Biochemist: The target is a DUF4406 domain-containing protein from Pseudomonadota, possibly just one domain of it, and the binder is a 90-residue minibinder.

Target: MIHLYISGPMTGLPDFNRPAFHQAAAELRAAGYQVTNPAEKDTPTEAPWIEHMRADVKAMMDCDGVALLDGWSASRGANIEVHLAHGLGLPVHGVFVWRCGLVHLPTQPIMEG

Starting binder: SRLERLERRLAEIERRMVPLLKALAKSKGVEVEITREQLELAARGKISPKELARQVFKKEPSDDIKSMLDHIVQQFARVLRDDEEEKRRQ

In silico complex, binder last:
Amino acid sequence: MIHLYISGPMTGLPDFNRPAFHQAAAELRAAGYQVTNPAEKDTPTEAPWIEHMRADVKAMMDCDGVALLDGWSASRGANIEVHLAHGLGLPVHGVFVWRCGLVHLPTQPIMEG
Amino acid sequence: SRLERLERRLAEIERRMVPLLKALAKSKGVEVEITREQLELAARGKISPKELARQVFKKEPSDDIKSMLDHIVQQFARVLRDDEEEKRRQ
């Protein structure tokens, strides 16, 4: 099962953009993905930005790809996550691309079988 | 023939994915006008992602729309690379 991390803007948006995160998580789960949704994490909302960022990056490290919400390019945190994902070779696409089943993750070569 | 296989593979990507891009864009009030030539140019690196977006959208598209367009271009690029490798073996 492909495990996706949702990345997108939170700070400065109504309710920290939680509705958009939860909607994307629901859509991706319905499409058959396992989802890490940072809007569901236990870190208190009022915690410092860096505490949120550390938790998010740790959670992203367990995922197979990154699904982007609209507006991510204006978000400091999302840009850090995308930069790291690119450096680690994690596929990064918008939620719609993932939801439509258009991404085939690089599997380990057949030489393992 | 090799050229017939290439055309079929590009046409399949176009037939399958361009309507999805148009449907996504329409759902967000964005019109898309895109040609095979624009996709091929972008896939060969002849025009940048920003330039492609400027040519095919009348107003700034959302990130999901951009991501979908990028994905289509990458699939075109993959097919073109595979064809070039096949051509070298002939």

What is the site like?

Structural biologist: The target offers a hydrophobic patch of F96, V97 and L102 beside a more polar stretch from D70 to S73. Binder helices 1 and 4 face it. All structures and binding outcomes here are computed, not measured.

Biochemist: Take K28R+S62D. Binder K28 forms a salt bridge with target D70, which binder S62 only grazes. Does this make the binder less effective?

Structural biologist: Yes, it is predicted to be far less effective, with no reliable placement. The added aspartate may repel target D70, but either replacement could be responsible.

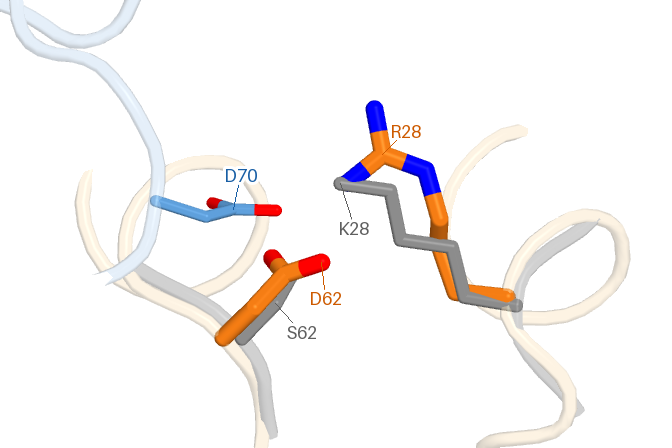
K28R+S62D near target D70, overlaid on the earlier pose, with old side chains gray, new ones orange and target residues blue. Only one of the repeated predictions is pictured each time, with dashes for its possible hydrogen bonds; a bond that most other predictions lack is treated as absent in the text.

Biochemist: Binder M68 rests against target F96, V97 and L102. My budget only covers improved binding. Does M68N qualify?

Structural biologist: It doesn't; predicted binding drops sharply and the pose becomes uncertain. Asparagine is probably too short and polar for that patch.

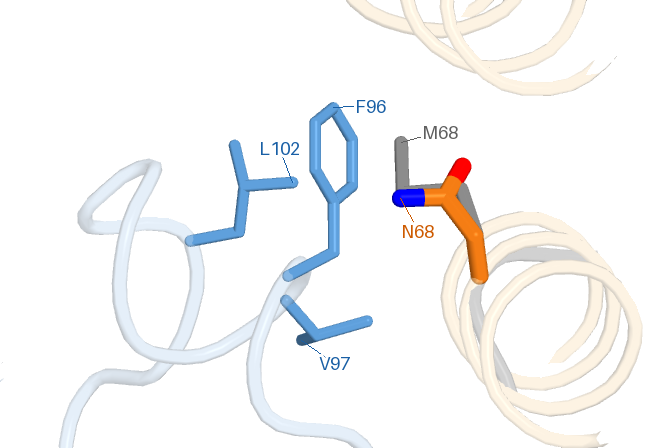
M68N overlaid on the earlier pose, with target F96, V97 and L102.

Biochemist: Binder M17 brushes target L102, while binder D64 touches target F96 and hydrogen-bonds with D70, V95 and F96. Would M17Q+D64N be worth keeping?

Structural biologist: No, modelled binding declines steeply, leaving no dependable pose. Asparagine might upset those hydrogen bonds, though the two effects can't be separated.

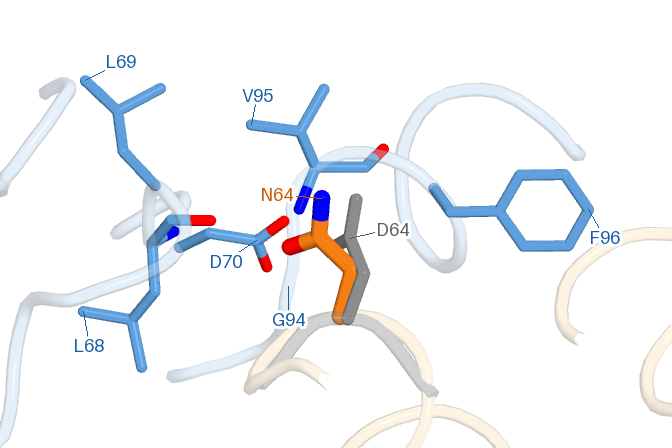
D64N overlaid on the earlier pose, near target D70, V95 and F96.

Biochemist: Binder R16 has no lasting target contact, and binder L24 leans on target F96. Would R16Q+L24Y disrupt binding?

Structural biologist: Yes, severe disruption is predicted, with no clear docking. Tyrosine may crowd target F96, but losing the arginine could also matter.

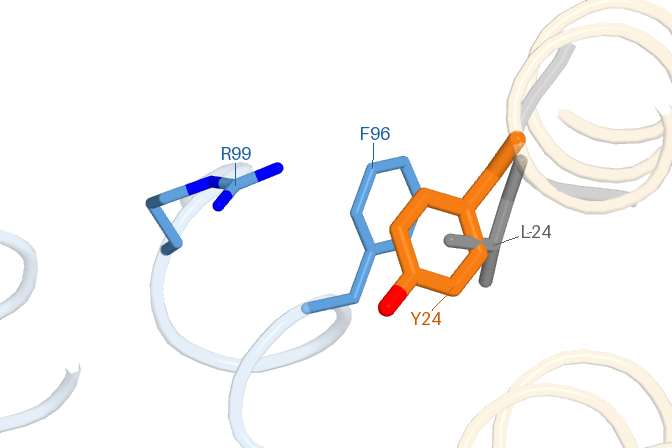
L24Y overlaid on the earlier pose, with target F96 and R99.

Biochemist: Is binding worse or better with R16L alone, at that noncontacting position?

Structural biologist: Far worse in the prediction, and the placement is unsure. The contacts don't explain it.

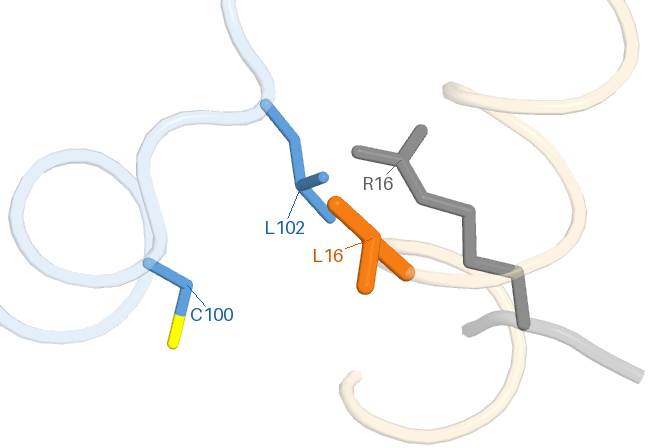
R16L with target C100 and L102.

Biochemist: D64E lengthens the binder aspartate that meets target D70, V95 and F96. Does it render the binder less effective?

Structural biologist: No; it is expected to be about equally effective, so the start remains the running best. Glutamate keeps the hydrogen bonds to target D70 and F96 but loses V95. Binder D63 gains bonds to target S73, perhaps compensating.

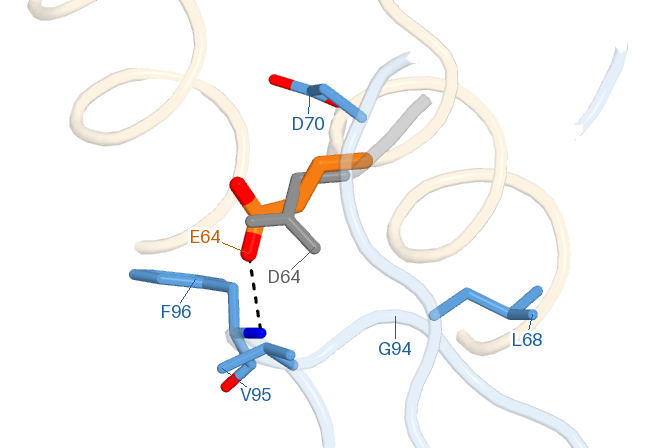
D64E with target D70, V95 and F96.

Biochemist: Binder L20 sits against target F96 and L102. Does L20K earn a place in my budget?

Structural biologist: It doesn't; computed binding goes down, without a trustworthy pose. A charge beside that hydrophobic patch may be costly in this design.

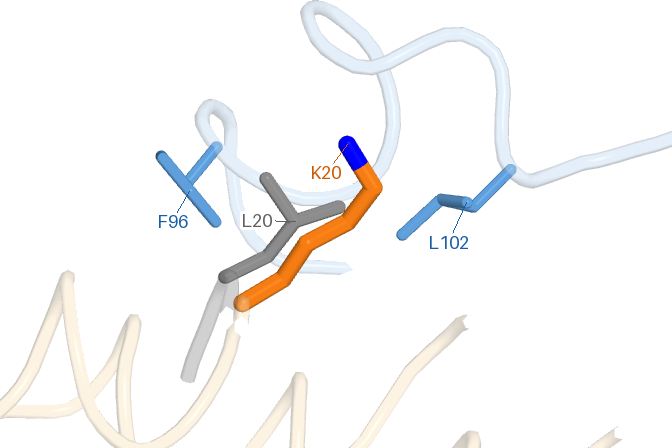
L20K with target F96 and L102.

Biochemist: L20K+S67D changes that same leucine and binder S67, which hydrogen-bonds to the backbone of target G94. If adopted, would it be worth keeping?

Structural biologist: Yes, predicted binding improves greatly, making this the running best. Binder D67 hydrogen-bonds to target W72 and touches G94, while binder K20 lies along target F96, C100 and L102. Binder D63 gains bonds to target S73, although binder D64 loses those to target V95 and F96. Since L20K alone fares worse, S67D appears to drive the gain, plausibly because its carboxylate accepts a bond from the tryptophan's ring NH.

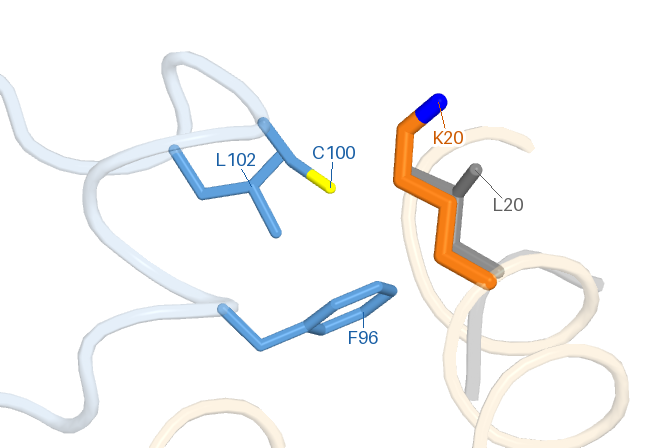
L20K with target F96, C100 and L102.

Biochemist: Binder L10, in helix 1, makes no consistent target contact. Would L10F disrupt binding?

Structural biologist: No, it enhances modelled binding and joins the running best. Phenylalanine makes no consistent contact either, so the interface offers no explanation.

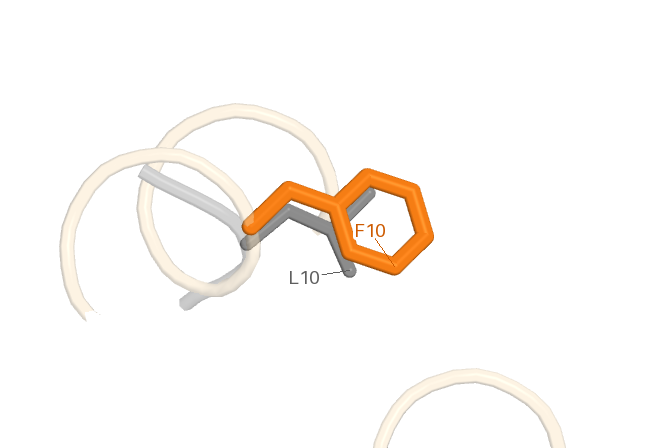
L10F, with no target residue close enough to draw.

Biochemist: Binder K28 still pairs with target D70, and binder M68 covers the hydrophobic patch. Is binding worse or better with K28R+M68F?

Structural biologist: Much worse, as computed. Phenylalanine reaches the same target residues, but arginine loses the salt bridge. That loss, the rigid ring or both may be to blame.

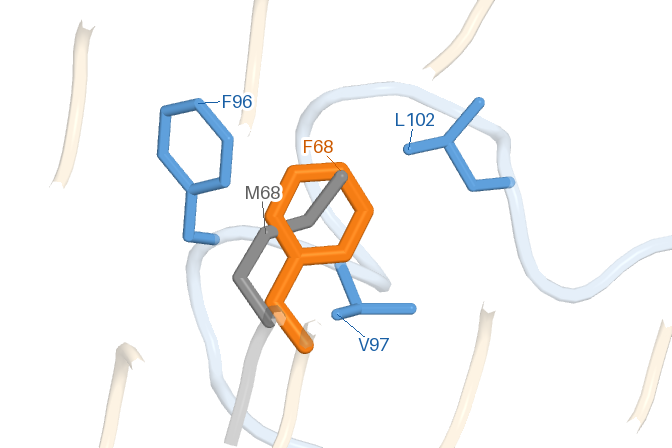
M68F with target F96, V97 and L102.

Biochemist: D67S+M68H replaces the binder's link to target W72 and its methionine on the patch. Does that make it less effective?

Structural biologist: Yes, predicted binding is far weaker, and no pose is convincing. Losing the hydrogen bond while putting a polar ring on hydrophobic surface could hurt twice.

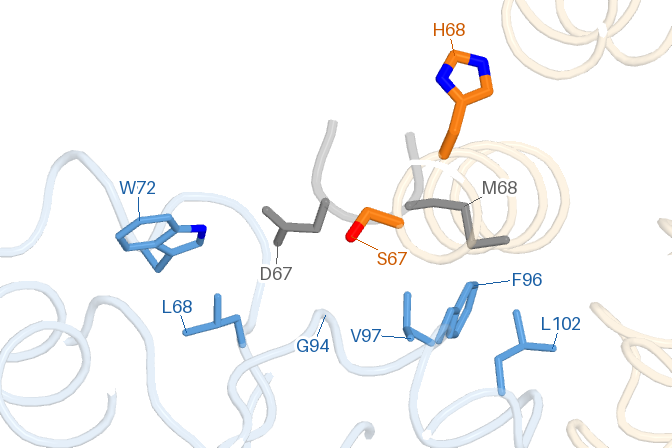
D67S+M68H with target W72, G94, F96, V97 and L102.

Biochemist: Binder D63 hydrogen-bonds along target D70 through S73. Does D63L qualify for my budget?

Structural biologist: It doesn't; expected binding falls a long way. Leucine touches target L68 and W72, but the hydrogen bonds vanish, as do the bonds from binder K28 and D64 to target D70. The aspartate seems to anchor this whole polar edge.

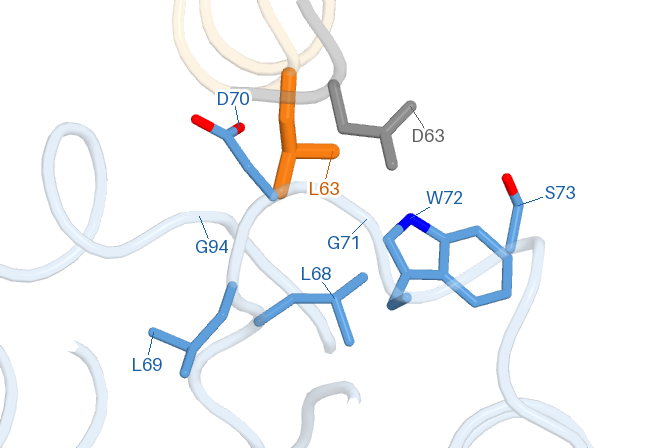
D63L with target L68 and D70 through S73.

Biochemist: In the running best, binder M17 rests on target L102. Would M17Y be worth adopting?

Structural biologist: No, computed binding declines sharply. Tyrosine still meets target L102, so the contacts leave the drop unexplained.

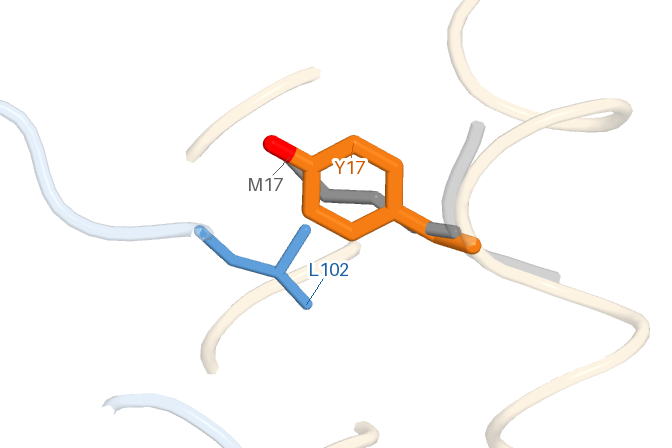
M17Y with target L102.

Biochemist: Binder A43, in helix 2, has no stable target contact. Binder H71 touches target V97 and L102, hydrogen-bonding to the latter's backbone. Would A43G+H71F disrupt binding?

Structural biologist: No, it enhances predicted binding, and both replacements enter the running best. Binder F71 gives up the hydrogen bond but spreads across target H93, V97, L102 and V103, while binder G43 stays out of contact. Broader hydrophobic packing is the likely reason, though no variant isolates it.

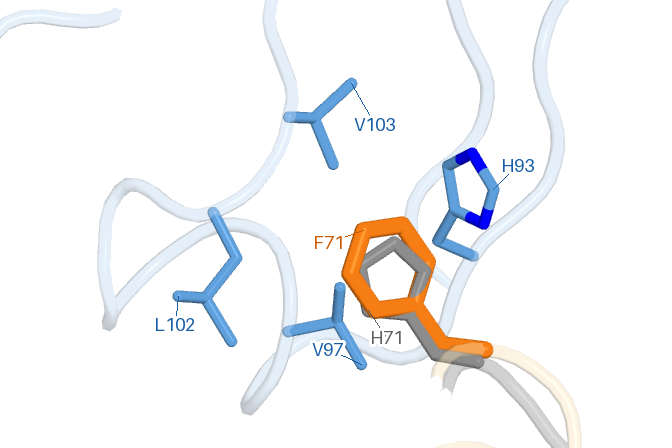
H71F with target H93, V97, L102 and V103.

Biochemist: Binder D67 bonds to target W72 and touches G94. Is binding worse or better with D67S alone?

Structural biologist: Worse, by prediction. Serine returns to the backbone of target G94, and binder D63 loses its bond to the backbone of target S73. This suggests that the aspartate also helps seat neighboring contacts.

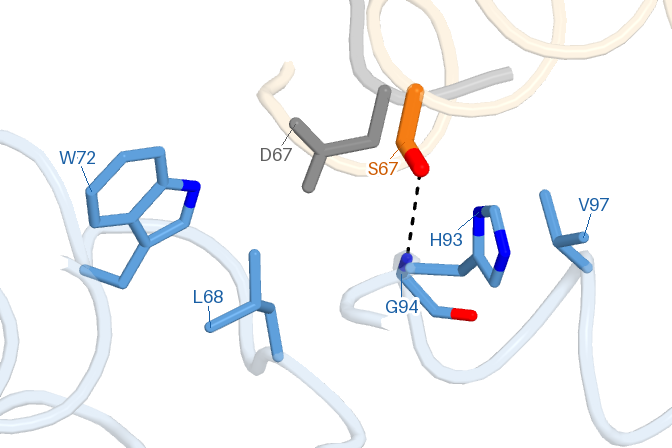
D67S with target W72, H93 and G94.

Biochemist: Binder K20 lines target F96, C100 and L102, and binder D63 holds the polar stretch. Does K20R+D63L leave the binder less effective?

Structural biologist: Yes, far less in the model, with no settled placement. D63L is already damaging alone, so this says little about arginine.

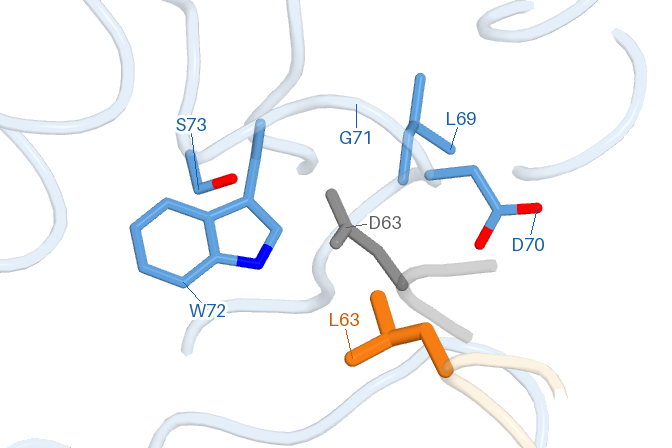
D63L with target D70, G71, W72 and S73.

Biochemist: D63T+M68Y changes the binder's contacts with both the polar stretch and the hydrophobic patch. Does it make my budget?

Structural biologist: It doesn't; predicted binding plunges and the pose is unresolved. Threonine may not reproduce the aspartate's hydrogen bonds, and tyrosine may fit the patch poorly, but their shares are unknown.

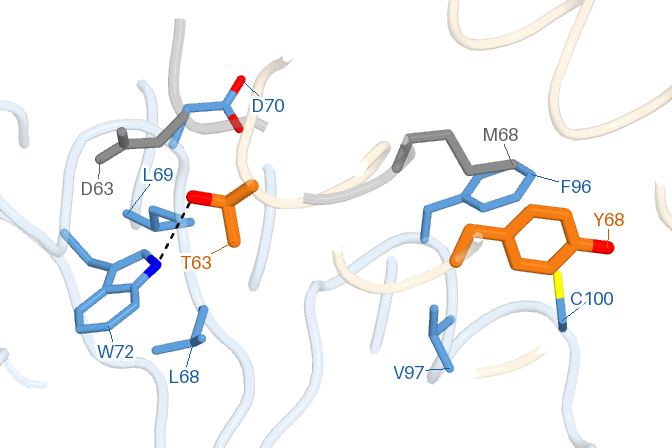
D63T+M68Y with target D70, W72, F96 and V97.

Biochemist: Which design is best overall?

Structural biologist: The one carrying L10F+L20K+A43G+S67D+H71F, which has a confidently modelled interface and is predicted to bind far better than the start.

Final binder: SRLERLERRFAEIERRMVPKLKALAKSKGVEVEITREQLELAGRGKISPKELARQVFKKEPSDDIKDMLDFIVQQFARVLRDDEEEKRRQ

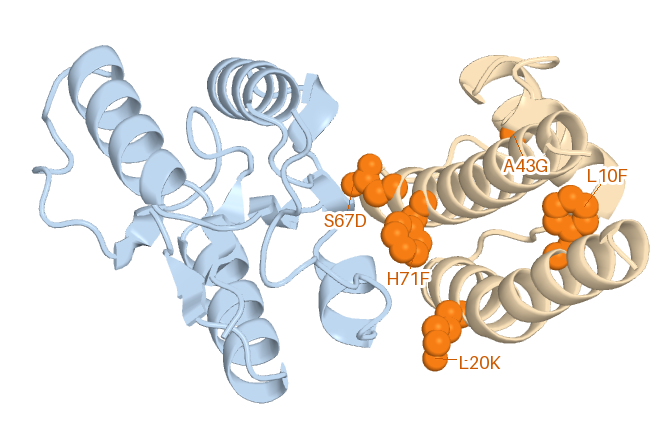
The final complex, with the target pale blue, the binder pale orange and side chains that differ from the start as orange spheres.

Biochemist: So what does this target want from a binder?

Structural biologist: At the polar edge, the predictions favor binder D63 bonding along target D70 to S73, despite the nearby like charge, and binder D67 reaching target W72. Binder K28 supplies a salt bridge to target D70, and binder position 64 tolerates either acidic residue in the starting design.

On the hydrophobic patch, they favor flexible methionines at binder positions 17 and 68, alongside L24 and probably F71. Binder K20 is accommodated together with D67 but shows no benefit of its own, while F10 helps for unclear reasons.

They disfavor leucine at binder position 63 or 16, tyrosine at 17 and asparagine at 68. Rings at 24 or 68 and arginine at 28 also look risky, though those appear only in paired replacements.